Side-chain preferences of an antibody Fv against a HicB family protein

The surface covered on the target, a bacterial HicB family protein, comprised a set of strands, their adjoining loops and one side of a helix. It mixed charged side chains with nonpolar patches and exposed backbone. All structures and outcomes described here were predicted, and none rests on a binding measurement.

Target sequence: MNNVIEIDGHKAVVSLDPDIGLLRGEFLGLNGGADFYGESIDALRKEGATSLAVFLDMCAEKGIAPYREFSGKFNLRLDPKLHEAAVIAARAEDKSLNEWITDVIAEAAER

Starting Fv: VH: QVQLQESGPGLVKPSQTLSLTCSFSGFSLDTSGLRIGWIRQPSGKGLEWLAYILSQDTKVYNPSLKSRLTISKDTSKNQVSLKITSVTAADTAVYFCARTYMNAFAYWGQGTLVTVSS VL: DIQMTQSTSSLSASVGDRVTITCRASQRLDNKLAWYQQKPGKAVKLLIYYADSLYSGVPSRFSGSGSGTDYTLTISSLQQEDFATYFCQQSKNLPPTFGQGTKLEIK

Modelled complex:
């Protein structure tokens, strides 16, 4: 993932905000807001490390679990033709639709 | 006991520069991860964010007002300042400073009314 | 900019009522939404952050819910001190933006 960086063991998505003129970082999987901004990648990393540390300290102080839990279940809506194509591809590989989609997601997420 | 207090001129004439100061107690501006913002509210109207100053001294401005805004921090005085140039009646508002928590404005000052009048 | 809409500008209620205030965003917020209480002459108070997390010191009668573009503040049993103006605010994107407010008045 070219726009994902790691800060103190935590992944964050980086994007450019052209109207503000800054880089933006958003941590993945946190149970709350710790978004951060910077004028450069170096400044962004420092701001991200600081934002993360404050977030974790506040979670510890308040007894809040810092990370989101994911059930592994979600709803997906597809174009009917894409849905059919996925079913066919899964059957061609001797997989259930869930198995095939899971493998596609795993490869796209670079697992 | 985190406290913020705004200080301003009360009355400013059109075309002049409005200067505001936010003073803090119960924490230092050297505290890691601090974000301080300015928000204003014209009488009977909604809140409008003006600027942030971030922990790495990065300054972020509302794009609609950016050309007129300057935010600064004086760590030795434990103060954050905001200047708005070329004011008009549209800049009449109560001005608040605030500190963030979890990307929300958790600590606010009481606000200071600034009136722009000839 | 993300526009925040509170469809009700004023709401009348009595002590003891259950009150619901809504907030709609022009795009999805990923729960990056806060609720505030404002009374004249007083500092604004944070009530709810991250859509449903109760801020320290806020009475448990306040709760937040919602997802995506639609969010709700609920006061389960209205008290005399709860008559105020309530604002939502998104922190998904800069600039952070606020709803126009809902004034809660005594009936």
């Amino acid at each position: 993932m070219n726009n994902v960086i790691e800060i103190d063991g935590h992944k964050a998505v980086v994007s450019l905000d052209p109207d503000i003129g800054l880089l933006r970082g958003e941590f993945l999987g946190l149970n709350g807001g710790a978004d951060f901004y910077g004028e450069s990648i170096d400044a962004l990393r420092k701001e991200g490390a600081t934002s993360l540390a404050v977030f974790l300290d506040m979670c510890a102080e308040k007894g809040i679990a810092p990370y989101r839990e994911f059930s592994g279940k979600f709803n997906l809506r597809l174009d009917p033709k894409l849905h059919e194509a996925a079913v066919i591809a899964a059957r061609a590989e001797d997989k259930s639709l869930n198995e095939w989609i899971t493998d596609v997601i795993a490869e796209a997420a670079e697992r | 006991q985190v406290q913020l207090q705004e200080s301003g001129p009360g009355l400013v004439k059109p075309s002049q520069t409005l200067s505001l100061t936010c003073s803090f107690s119960g924490f230092s501006l050297d505290t890691s991860g601090l974000r301080i913002g300015w928000i204003r509210q014209p009488s009977g109207k909604g809140l409008e964010w003006l600027a942030y100053i971030l922990s790495q001294d990065t300054k972020v401005y509302n794009p609609s007002l950016k050309s007129r805004l300057t935010i600064s921090k004086d760590t030795s005085k434990n103060q954050v300042s905001l200047k708005i140039t070329s004011v008009t009646a549209a800049d009449t508002a109560v001005y608040f400073c605030a500190r963030t928590y979890m990307n929300a404005f958790a600590y606010w000052g009481q606000g200071t009314l600034v009136t722009v009048s000839s | 900019d993300i526009q925040m809409t509170q469809s009700t500008s004023s709401l009348s209620a009595s002590v003891g009522d259950r009150v619901t205030i809504t907030c709609r965003a022009s795009q999805r917020l990923d729960n990056k939404l806060a609720w505030y209480q404002q009374k004249p002459g007083k500092a604004v108070k944070l009530l709810i952050y991250y859509a449903d997390s109760l801020y320290s010191g806020v009475p448990s009668r306040f709760s937040g819910s919602g997802s995506g573009t639609d969010y709700t503040l609920t006061i389960s049993s209205l008290q005399q001190e709860d008559f105020a103006t309530y604002f939502c605010q998104q922190s998904k994107n800069l600039p952070p933006t606020f709803g126009q407010g809902t004034k809660l008045e005594i009936k």

Residues are numbered sequentially along each chain. HC and LC mark the antibody's heavy and light chains, and unmarked residues belong to the target. Each variant was built on, and compared with, the best design so far, called the template.

The first variant, HC Asn103Gln/LC Asn93Gln, left predicted binding about the same and was not kept. In CDR-H3, HC Asn103 had hydrogen-bonded to the backbone of Ala34 and Asp35. The longer glutamine lost those bonds but still lay against Gly33 and Asp35, and a new salt bridge from HC Arg35 to Asp35 may have compensated. LC residue 93 remained peripheral.

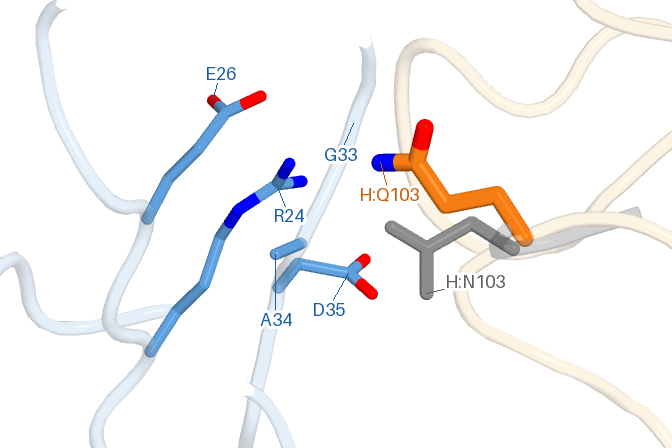
HC Asn103Gln near Gly33, Ala34 and Asp35, with the old side chain gray, the new one orange and target residues blue. These views use one predicted model apiece and draw its polar contacts as dashes; a bond that most other predictions lack is treated as absent in the text.

LC Pro95Leu/LC Pro96Ala, in CDR-L3, had a neutral predicted effect, so the template stood. The leucine rested against Ile20, which proline had only grazed, but HC Pro63 lost its contact with that same residue. LC residue 96 made no lasting contact in either form.

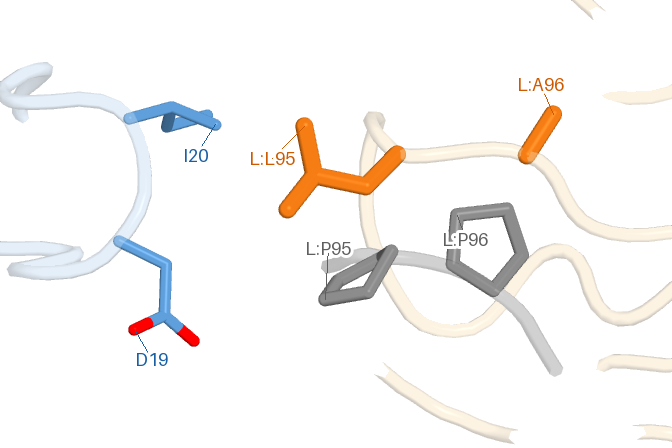
LC Pro95Leu/LC Pro96Ala with Asp19 and Ile20.

With HC Met102Thr, the modelled interaction was essentially unchanged, and methionine stayed. Both side chains lay against Phe55 and Met58 on the helix, suggesting that this nonpolar patch did not require methionine's length.

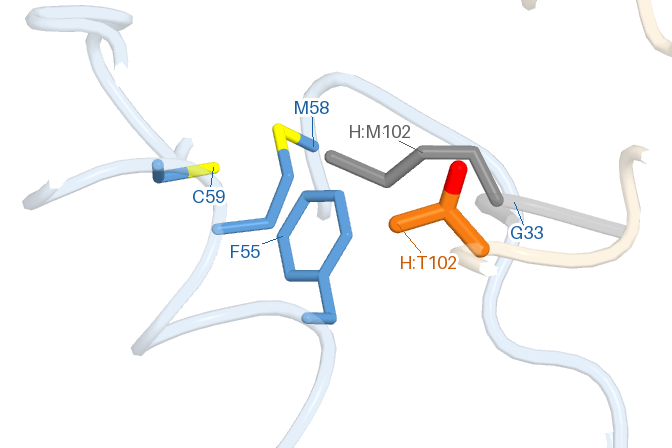
HC Met102Thr with Phe55, Met58 and Cys59.

HC Ser32Pro/LC Ser53Asn strengthened predicted binding and became the template. In CDR-L2, the asparagine formed a hydrogen bond to the backbone of Asn31, where serine had made no stable contact. The CDR-H1 proline only skimmed Thr50 and Val54, as its predecessor had. Either the added bond or a stiffer loop could have helped.

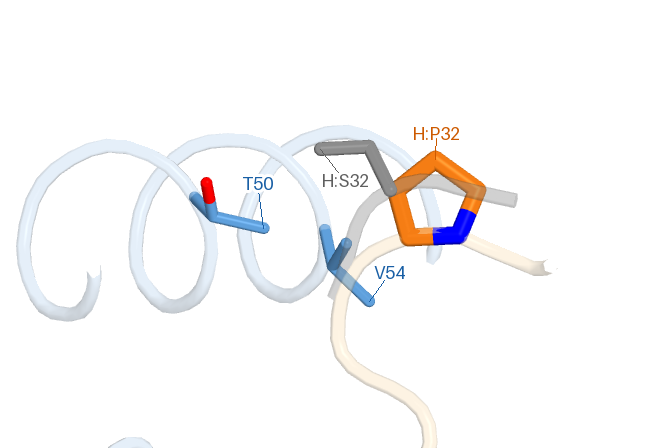
HC Ser32Pro with Thr50 and Val54.

For HC Lys59Met/LC Leu94Tyr, the predicted effect was negative. LC Leu94 had touched both Ile20 and Tyr37, whereas tyrosine kept only Ile20, perhaps because its ring fitted less well between them. The CDR-H2 methionine added just a glancing contact with Leu22.

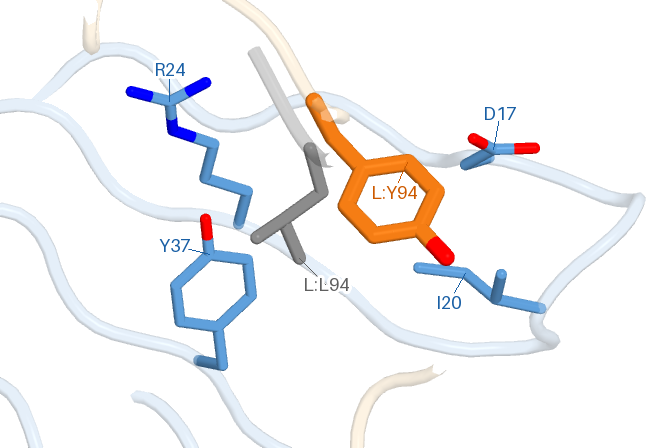
LC Leu94Tyr with Asp17, Ile20 and Tyr37.

The modelled interaction got weaker with HC Val60Glu/LC Lys32Asn. Valine had covered Ile20 and Leu22, and the CDR-L1 lysine had formed salt bridges with Glu26 and Asp35. The Fv now took a different pose, with HC Glu60 paired with Lys62 and LC Asn32 just reaching Asp57. Removing a nonpolar and a charged anchor together probably undermined the original arrangement.

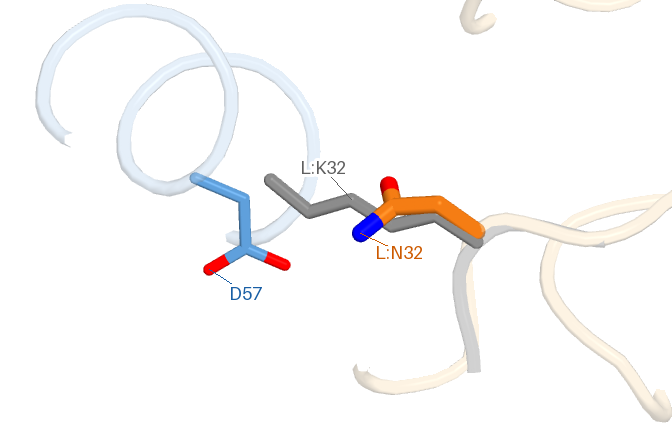
LC Lys32Asn with Asp57, the old binder superimposed on the new pose.

HC Leu54Arg/LC Leu94Phe also weakened predicted binding. The CDR-H2 arginine gained a salt bridge to Glu47 and a hydrogen bond to the Tyr37 backbone, while phenylalanine preserved the contacts with Ile20 and Tyr37. However, HC Thr58 and HC Val60 both came away from Leu22, a loss that may have outweighed the polar gains.

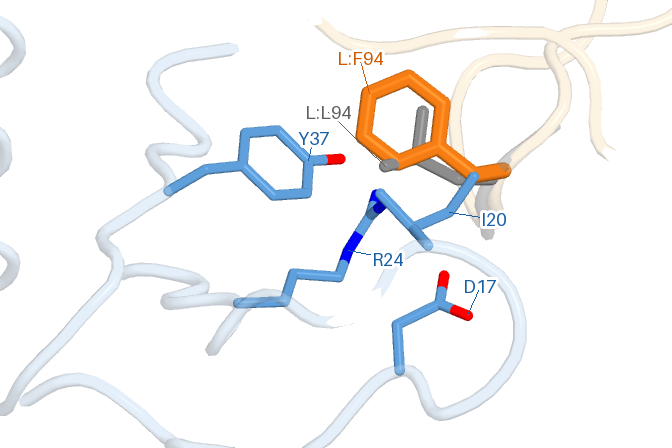
LC Leu94Phe with Ile20, Arg24 and Tyr37.

Predicted binding was weaker for HC Tyr101Leu/LC Leu94Trp, and the template again stood. Leucine maintained tyrosine's contact with Met58, and tryptophan added a contact with Asp17 and a hydrogen bond to Tyr37. HC Asn103 lost its hold on Ala34, though it gained a bond to Asp35. These mixed changes did not clearly explain the decline.

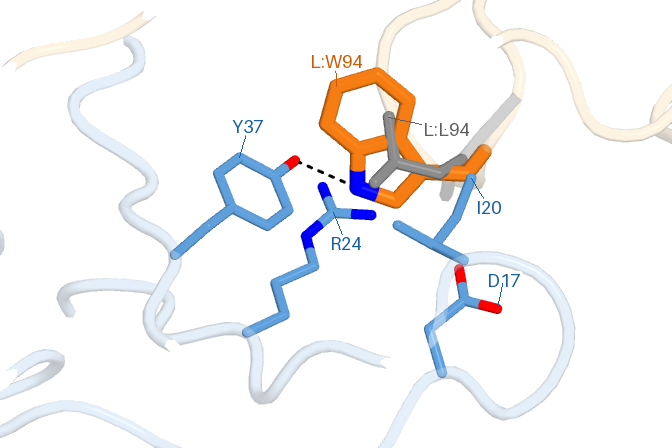
LC Leu94Trp with Asp17, Ile20 and Tyr37.

LC Lys32Arg/LC Ser91Tyr had a positive predicted effect, and both swaps were carried forward. Like lysine, arginine bridged Glu26 and Asp35 while lying near the similarly charged Arg24. Tyrosine only brushed Arg24 and Asp35, without the backbone hydrogen bond that serine had made to Arg24. Arginine's broad guanidinium group may suit two carboxylates better, but the contacts showed no obvious gain.

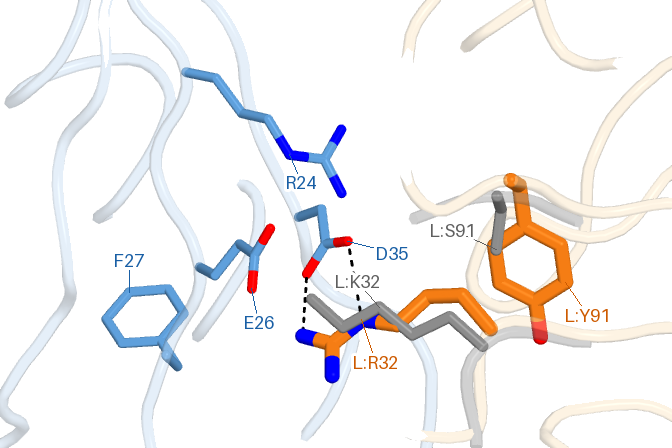
LC Lys32Arg/LC Ser91Tyr with Arg24, Glu26 and Asp35.

The next variant, HC Gln56Gly/LC Tyr55Gln, gave a weaker modelled interaction. Glycine removed a CDR-H2 hydrogen bond to Glu47 and may have loosened that loop. The new LC glutamine scarcely reached Lys62, from a position that previously had no stable contact.

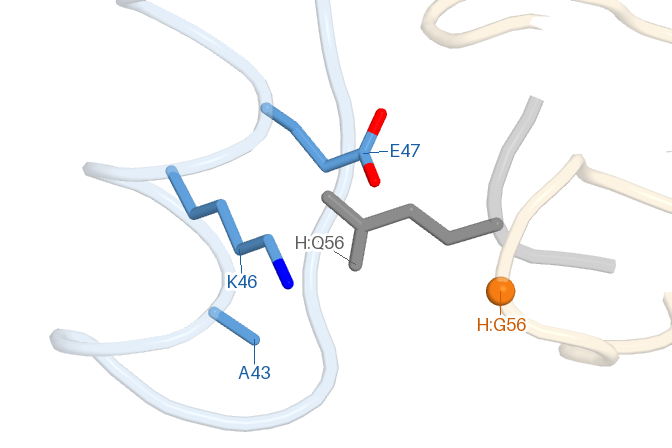
HC Gln56Gly with Ala43, Lys46 and Glu47.

After LC Tyr91Gln/LC Lys92Tyr, predicted binding was weaker. The pose shifted, and LC residue 92 kept its backbone bond to Arg24 but lost its salt bridge to Glu26. LC Arg32 also parted from Asp35, while LC residue 91 remained marginal. Reduced charge pairing with the acidic strands was a plausible cause.

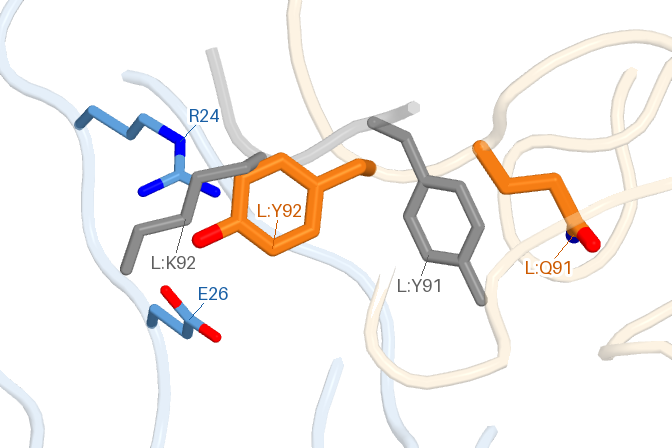
LC Tyr91Gln/LC Lys92Tyr with Arg24 and Glu26.

The predicted effect of HC Tyr101Val/HC Asn103Arg was negative. The short valine largely withdrew from Met58. Arginine gained a salt bridge to Asp35 and a hydrogen bond to Ser51 but gave up the Ala34 backbone, and HC Ser55 lost a bond to Glu47. The new charge pair apparently could not offset these losses.

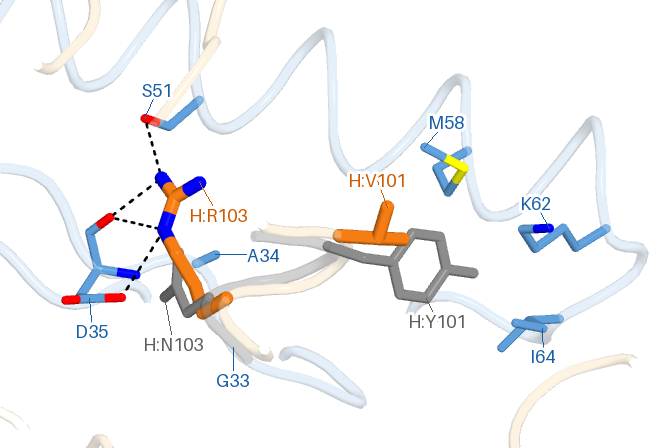
HC Tyr101Val/HC Asn103Arg with Ala34, Asp35, Ser51 and Met58.

HC Gly33Thr made little difference to predicted binding and was not retained. Threonine settled against Thr50, Ser51 and Val54, on a stretch of helix that glycine had hardly met. The accompanying loss of the bond from HC Gln56 to Glu47 may have cancelled any benefit.

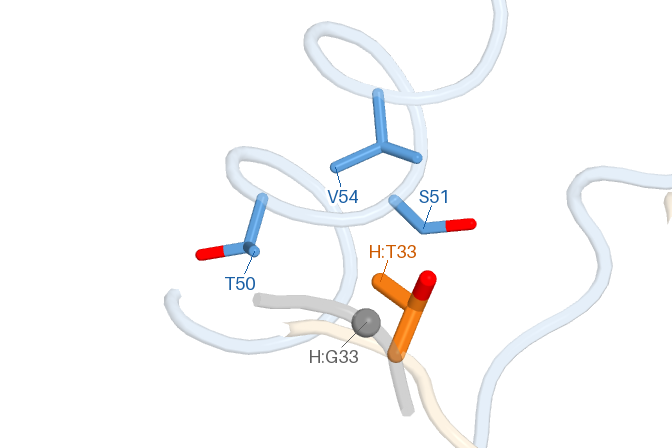
HC Gly33Thr with Thr50, Ser51 and Val54.

With HC Tyr101Glu, the modelled interaction got stronger, and this variant became the template. Glutamate still lay against Met58 and added a salt bridge to Lys62, one helical turn away. Its methylene groups probably supplied enough nonpolar contact while its carboxylate offered a charge that tyrosine lacked. Elsewhere, HC Thr58 gained a hydrogen bond to Glu39.

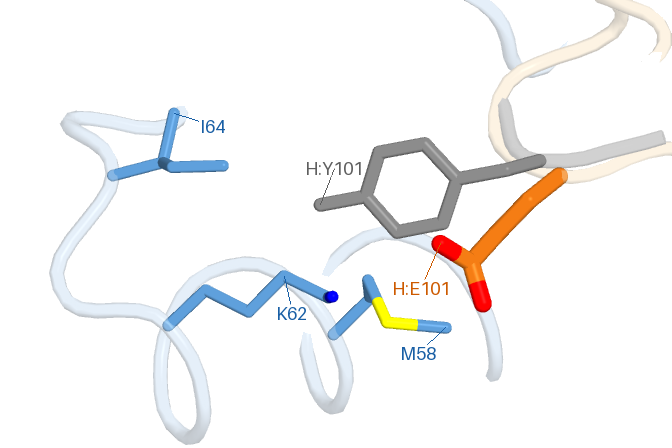
HC Tyr101Glu with Met58, Lys62 and Ile64.

HC Glu101His/LC Tyr91Gly made predicted binding far weaker. Histidine lost the Lys62 salt bridge and most of the contact with Met58. Glycine lacked the backbone bond to Arg24 that LC Tyr91 made in this template. The pose shifted and HC Thr58 left Glu39, so the disturbance extended beyond either swap.

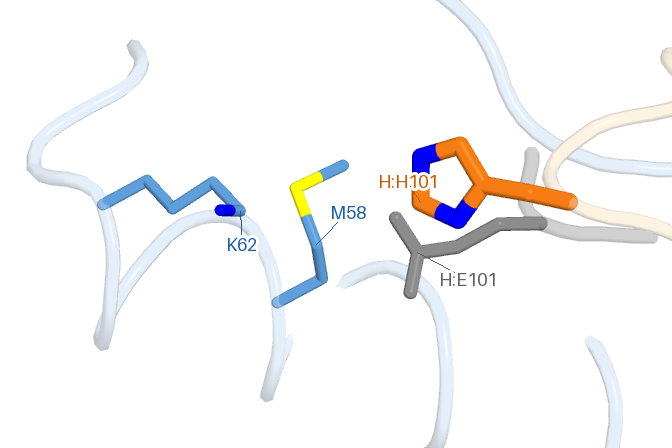
HC Glu101His with Met58 and Lys62.

On its own, HC Asn103Ser had a negative predicted effect. Serine bonded to the Asp35 side chain in place of the Ala34 and Asp35 backbone, and kept close packing only with Gly33. Because glutamine had earlier lost the same backbone bonds without evident cost, serine's smaller contact surface, or the bonds also lost by HC Arg35 and HC Ser55, may have mattered.

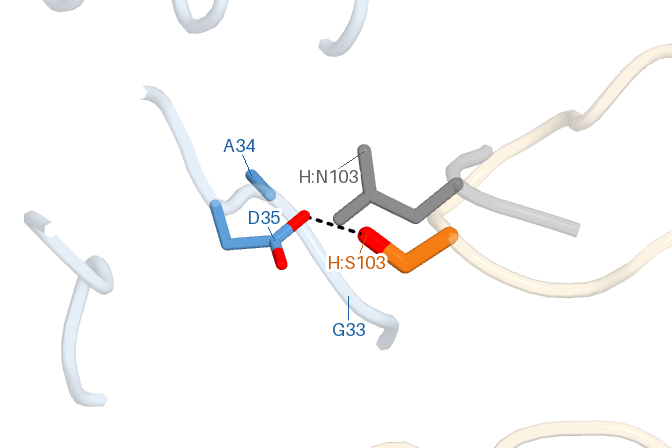
HC Asn103Ser with Gly33, Ala34 and Asp35.

For HC Glu101Ile/LC Lys92Leu, the modelled interaction was much weaker. Isoleucine still touched Met58 and leucine retained the backbone bond to Arg24, but the salt bridges to Lys62 and Glu26 were both gone. Nonpolar bulk seemed a poor substitute for these charges, although their separate contributions were unresolved.

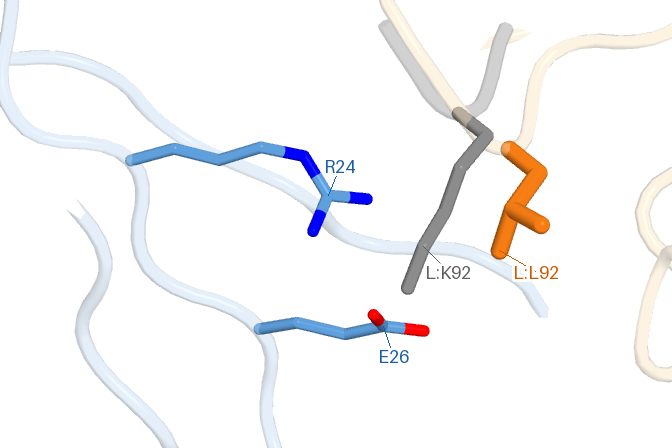
LC Lys92Leu with Arg24 and Glu26.

The best design overall carried HC Ser32Pro/HC Tyr101Glu/LC Lys32Arg/LC Ser53Asn/LC Ser91Tyr. Its predicted binding was far stronger than that of the starting Fv, and its interface was modelled with confidence.

Final Fv: VH: QVQLQESGPGLVKPSQTLSLTCSFSGFSLDTPGLRIGWIRQPSGKGLEWLAYILSQDTKVYNPSLKSRLTISKDTSKNQVSLKITSVTAADTAVYFCARTEMNAFAYWGQGTLVTVSS VL: DIQMTQSTSSLSASVGDRVTITCRASQRLDNRLAWYQQKPGKAVKLLIYYADNLYSGVPSRFSGSGSGTDYTLTISSLQQEDFATYFCQQYKNLPPTFGQGTKLEIK

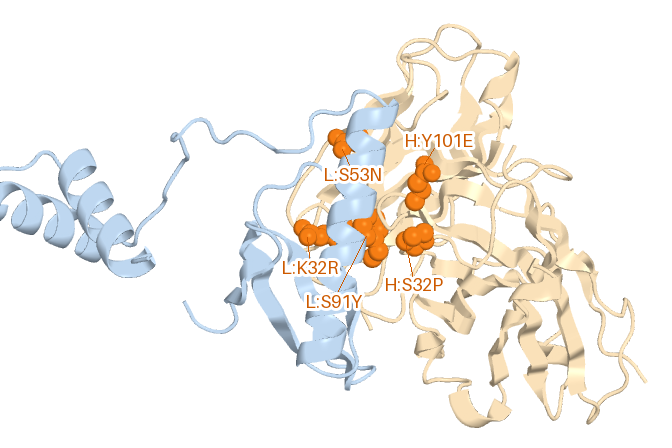
The final complex, with the target pale blue, the binder pale orange and side chains that differ from the start as orange spheres.

Taken together, the predictions favored complementary charges at two sites. The clearest case was glutamate at HC 101, lying against Met58 and pairing with Lys62, the only gain traced to a single swap. Paired swaps also supported basic side chains at LC 32, facing Glu26 and Asp35, and at LC 92, facing Glu26. Asparagine suited the exposed target backbone at HC 103 and possibly at LC 53. The nonpolar patches were served by HC Val60 and LC Leu94 around Ile20, Leu22 and Tyr37, and by methionine or threonine at HC 102 against Phe55 and Met58.

The predictions disfavored serine at HC 103. They also argued against removing the complementary charges, placing a charge at HC 60 or putting an aromatic ring at LC 94, although each of these was tested only alongside another swap. Added contacts generally brought no predicted benefit when established ones were lost in exchange.